The target is a response regulator receiver protein from Pirellulaceae, possibly a single domain of it.

Target sequence: MKSTVLFLSGDLIFASRVRAACESADKTFSLAGRLPEELNEDVGWVIVDLSTRNGVVAELMPTVSRVCPEARVVAYGPHVQVARLKGAREAGVPTVLTRGQFDAGLSSMFAD

Starting nanobody, numbered sequentially along its chain: QVQLQESGGGLVQPGGSLRLSCAASGSTISNYHVGWYRQVPGKERELVATILADGGTIFADSARGRFTISRGNAKNTVYLQMNNLKPEDTAVYYCWSIPPYSYDDKTWGQGTQVTVSS

All structures and binding effects here are computed, and only experiments could confirm them.

The binder's I58, in CDR2, rests against target G10, T52 and R53, while in CDR3 I98 meets target L12 and K106 meets target S16. Do I58->L, I98->V and K106->Q together strengthen the binder's hold?

Result: No, predicted binding gets much weaker. No reliable pose emerges, and no single swap can be blamed.

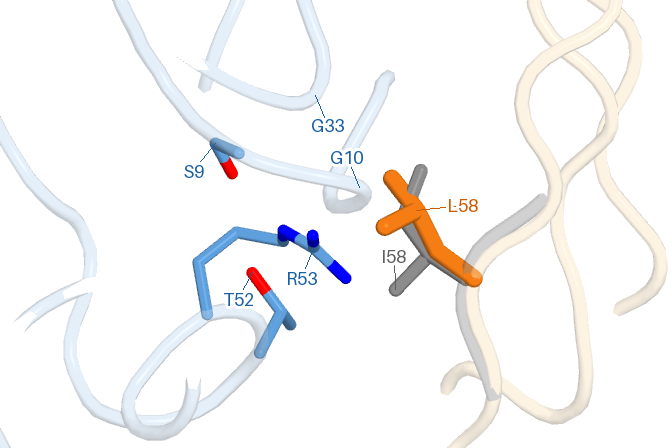
I58->L overlaid on the starting pose near target G10, T52 and R53, with the old side chain gray, the new one orange and target residues blue. Only one of the repeated predictions is pictured each time, with dashes for its possible hydrogen bonds; the text follows the consensus of the predictions, so the two can differ.

Binder V34, in CDR1, only grazes target L12. Does a mutant combining V34->N with I98->A and K106->E gain or lose affinity?

Result: It loses a great deal of predicted affinity, and its placement is uncertain. Less nonpolar surface near target L12 and the reversed charge could both contribute.

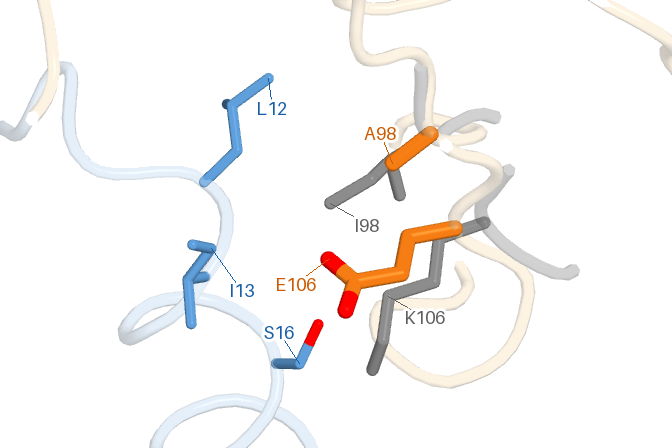
I98->A and K106->E overlaid on the starting pose near target L12, I13 and S16.

In CDR2, binder L52 lies against target L31 and A32. Does the L52->I mutant lose affinity?

Result: Yes, predicted affinity falls sharply, with no trustworthy pose. Isoleucine branches closer to the backbone, which may fit poorly in the loop as it stands.

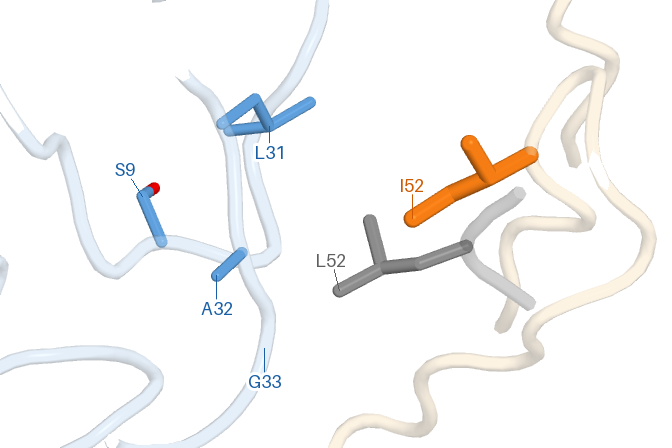
L52->I beside target L31, A32 and G33.

Back at binder V34, on the fringe of target L12, is the V34->L mutant predicted to bind more strongly?

Result: No, it appears to bind more weakly. Leucine still only brushes target L12, and binder Y103 loses contact with target L31. The added bulk perhaps nudges neighboring loops.

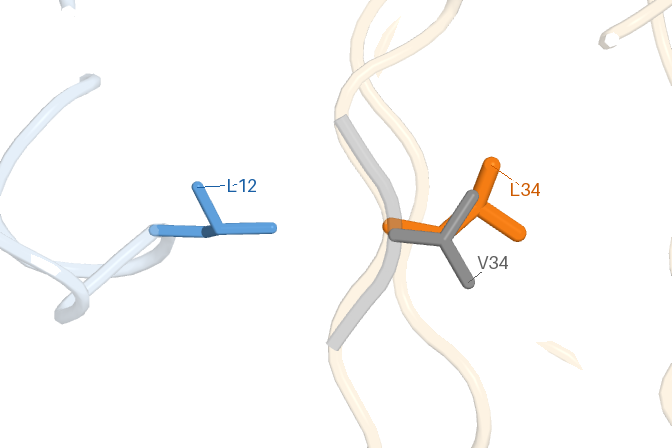
V34->L near target L12.

Binder K106 leans on target S16. What is the effect of K106->E alone?

Result: Negative, and strongly so in the prediction. No dependable pose remains, suggesting that a shorter, acidic side chain suits this spot poorly. The starting design is still the running best.

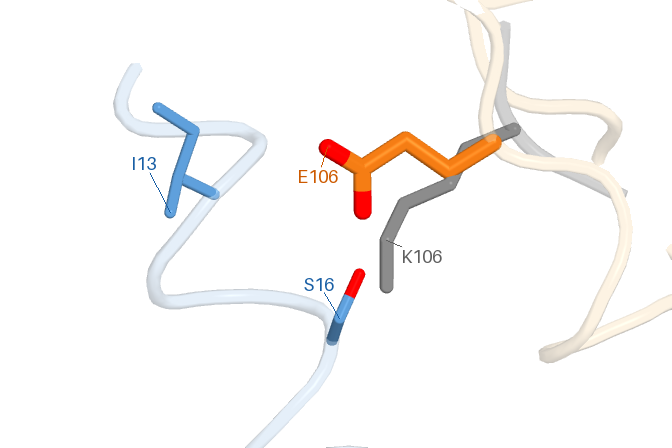
K106->E overlaid on the starting pose near target I13 and S16.

Binder W96, in CDR3, covers target L12 and I13. Does W96->L strengthen the hold?

Result: Yes, it strengthens predicted binding and becomes the running best. Leucine touches both residues only lightly. Binder Y103 gains contact with target A15, while framework Y37 loses hydrogen bonds to target D11 and the I13 backbone. These contacts do not readily explain the gain, though tryptophan may have crowded the patch.

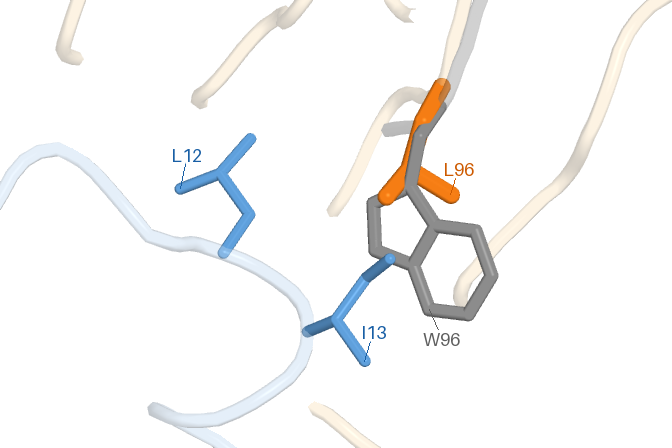
W96->L beside target L12 and I13.

Binder Y103, in CDR3, now spans target A15, R19, F29 and L31. Nearby P100 has no lasting target contact, and I58 still meets target G10, T52 and R53. With I58->P, P100->G and Y103->P, does affinity rise or fall against the running best?

Result: Predicted affinity falls steeply, and the binder shifts position. P58 meets target S9, G10 and R53, G100 makes no lasting contact, and P103 keeps only target R19. Losing the aromatic ring is a plausible cause, but all three swaps also alter backbone flexibility.

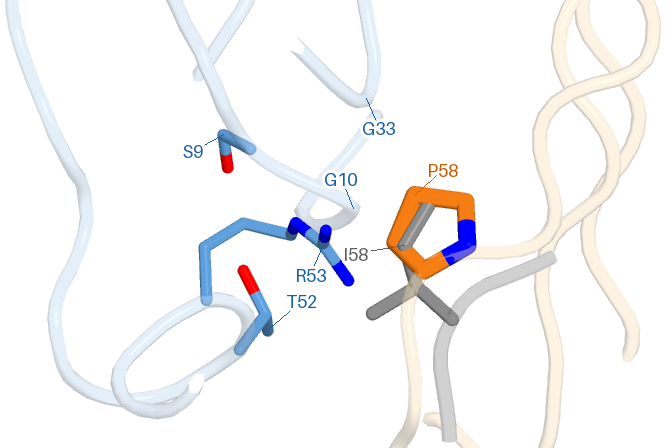
I58->P near target S9, G10, T52 and R53.

In CDR1, binder H33 sits against target L12 and L31. Does H33->V cost affinity?

Result: Yes, much of the predicted affinity is lost, along with any convincing pose. Valine is more hydrophobic, but probably too short to bridge the two leucines as the ring does.

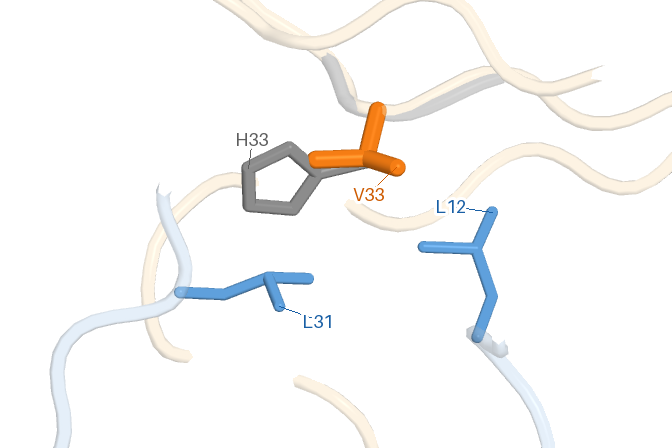
H33->V overlaid on the running best's pose near target L12 and L31.

Consider binder I58 again, against target G10, T52 and R53. Is the I58->A mutant predicted to bind more strongly?

Result: Yes, it appears to, and it becomes the running best. Alanine touches only target T52, and binder L52 lets go of target A32. However, binder D54 gains hydrogen bonds to the backbone of target G33 and R34, and the binder's T57 backbone bonds to target R53. A smaller side chain seems to let CDR2 settle closer.

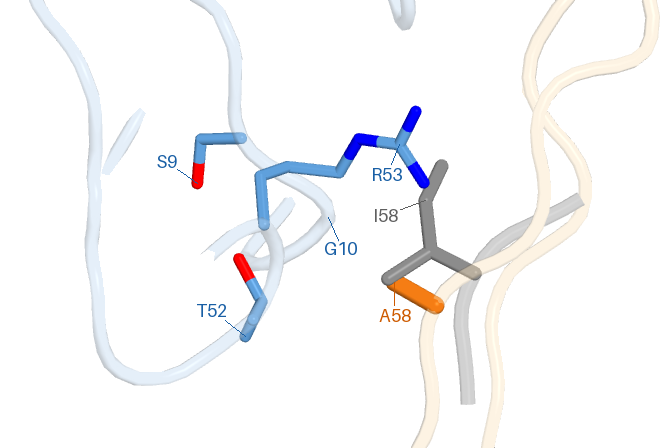
I58->A near target G10, T52 and R53.

Besides those backbone bonds, binder D54 forms a salt bridge with target R34. What does D54->N do to binding?

Result: Negative, by a wide predicted margin. Asparagine holds no steady target contact, and binder K106 loses its hydrogen bond to target S16. Since the shape hardly changes, the negative charge is probably what anchors this loop.

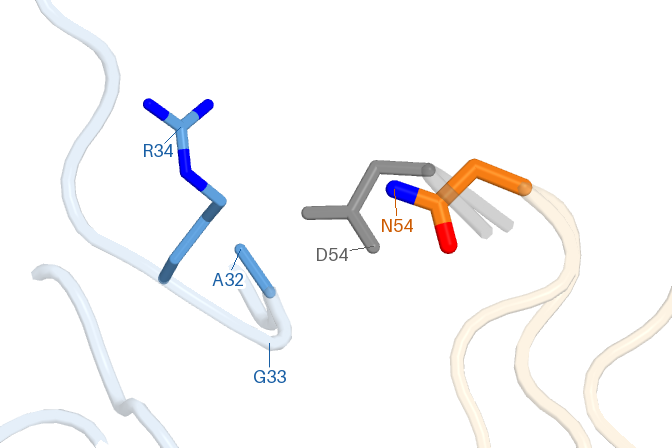
D54->N near target G33 and R34.

Binder A58 touches just target T52. Does A58->Y tighten the grip?

Result: No, modelled binding gets weaker. Tyrosine still touches only target T52, while the binder's framework D61 loses a hydrogen bond to target Q81 and a salt bridge with target R84. The ring may prop this edge away from the target.

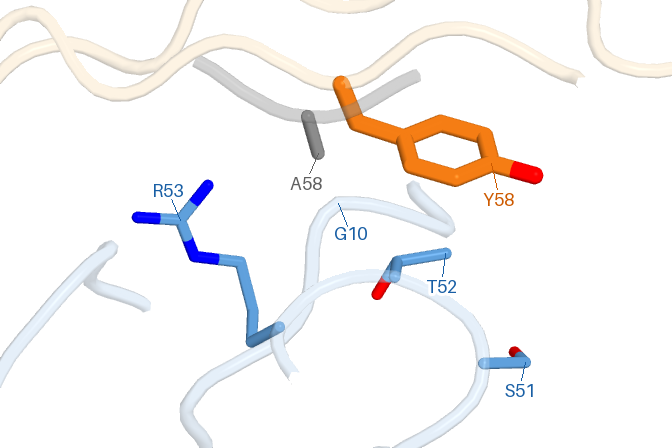
A58->Y near target S51, T52 and R53.

In the running best, binder L96 rests on target L12. Does L96->M gain or lose affinity?

Result: It loses predicted affinity. Methionine keeps the same contact, so the reason is unclear, though its more flexible chain may fit less snugly.

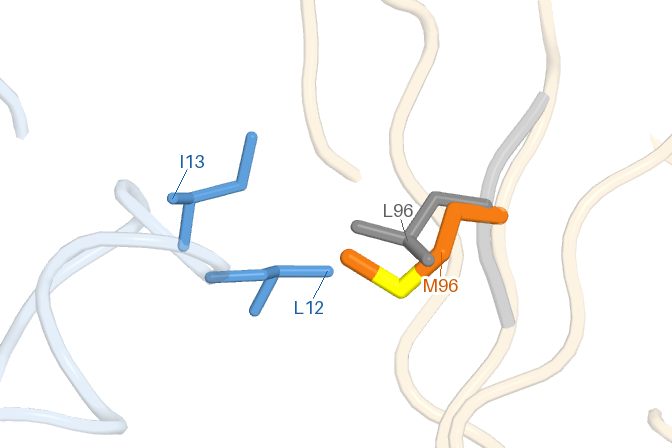
L96->M beside target L12 and I13.

Next to binder L96, I98 now just skims target L12, and K106 hydrogen-bonds to target S16. Does the mutant with L96->W, I98->R and K106->P lose affinity?

Result: Yes, the predicted loss is large, and no reliable pose is found. Renewed bulk, a charge beside nonpolar target L12 and a proline unable to replace lysine's hydrogen bond are all suspects.

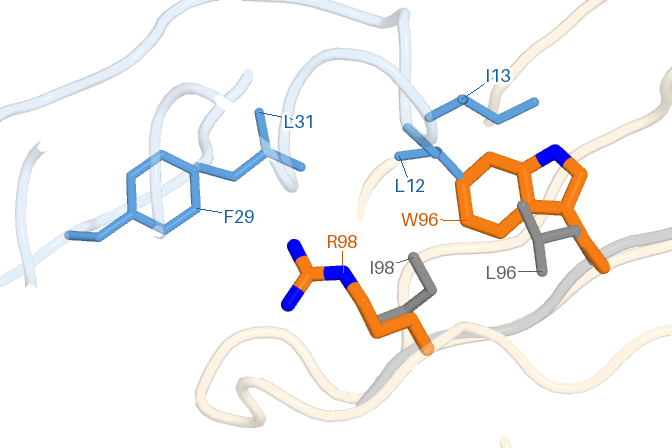
L96->W and I98->R overlaid on the running best's pose near target L12, I13 and L31.

Binder Y103 currently covers target R19, F29 and L31, with L96 on target L12 and K106 bonded to target S16. Is the mutant with L96->W, Y103->F and K106->S predicted to bind more strongly?

Result: No, it appears to bind far more weakly. W96 adds target I13 and F103 adds target A15 and S16, but S106 makes no lasting contact. Touching more residues is evidently not enough, though the swaps' effects cannot be separated.

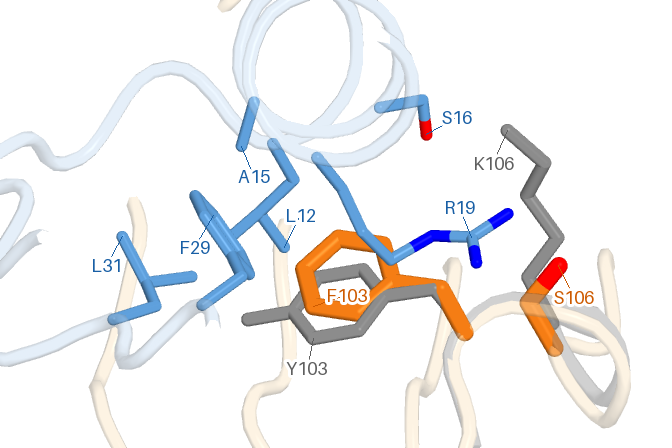
Y103->F and K106->S near target A15, S16, R19, F29 and L31.

Binder G35, in CDR1, grazes target L12, D54 grips target G33 and R34, and D104, in CDR3, forms a salt bridge with target R19. What is the effect of G35->V, D54->E and D104->Y?

Result: Negative, with a large predicted drop and no credible pose. Valine may crowd its surroundings, glutamate may overshoot aspartate's bonds, and tyrosine cannot form the salt bridge. Any of these could matter.

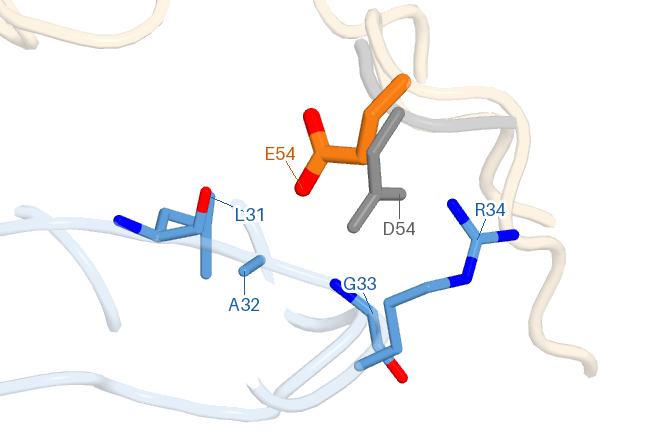
D54->E overlaid on the running best's pose near target G33 and R34.

In CDR2, binder L52 touches target L31 and G56 lies just at the edge of target R34, while D104 still pairs with target R19. Do L52->I, G56->E and D104->G strengthen the hold?

Result: Yes, predicted binding strengthens, and all three swaps are kept. I52 lies against target A32 and G33. E56 rests on target G33 and R34 and forms salt bridges with both R34 and R53, while G104 hardly reaches target R19. The new charge pairs are an appealing explanation, but no mutant isolates them. L52->I alone did badly in the starting design, so its effect may depend on its neighbors.

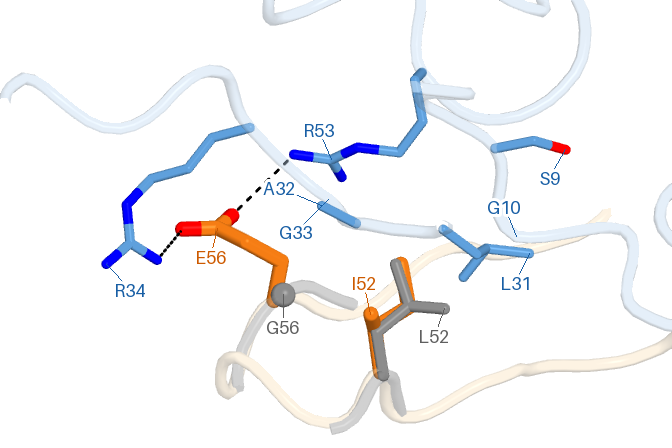
L52->I and G56->E near target A32, G33, R34 and R53.

This mutant is the best overall, carrying L52->I, G56->E, I58->A, W96->L and D104->G. It has a confidently modelled interface and is predicted to bind far better than the start.

Final sequence: QVQLQESGGGLVQPGGSLRLSCAASGSTISNYHVGWYRQVPGKERELVATIIADGETAFADSARGRFTISRGNAKNTVYLQMNNLKPEDTAVYYCLSIPPYSYGDKTWGQGTQVTVSS

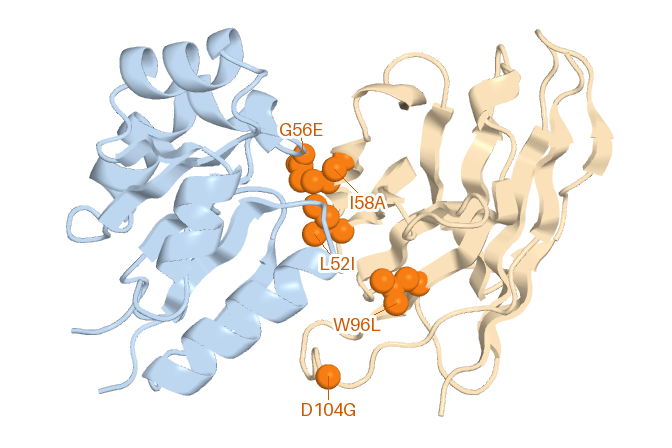
The final complex, with the target pale blue, the binder pale orange and side chains that differ from the start as orange spheres.

So what does this target want? The predictions favor a close fit over its nonpolar L12, I13 and L31, supplied by binder H33, Y37, T50, L96, I98, Y103 and W108. They prefer histidine to valine at binder position 33, and leucine to tryptophan or methionine at 96. The best design retains Y103 spread across target A15, R19, F29 and L31, and K106 bonded to target S16.

Around that patch, the predictions favor acidic binder residues facing target arginines: D54 at R34 most clearly, with E56 between R34 and R53, and D61 at R84. The salt bridge to target R19 appears dispensable, at least alongside the CDR2 swaps. A small residue at binder position 58 seems to give CDR2 room to form its hydrogen bonds. The predictions argue against extra bulk at binder positions 34 and 58, removing the charge at 54, and glutamate at 106.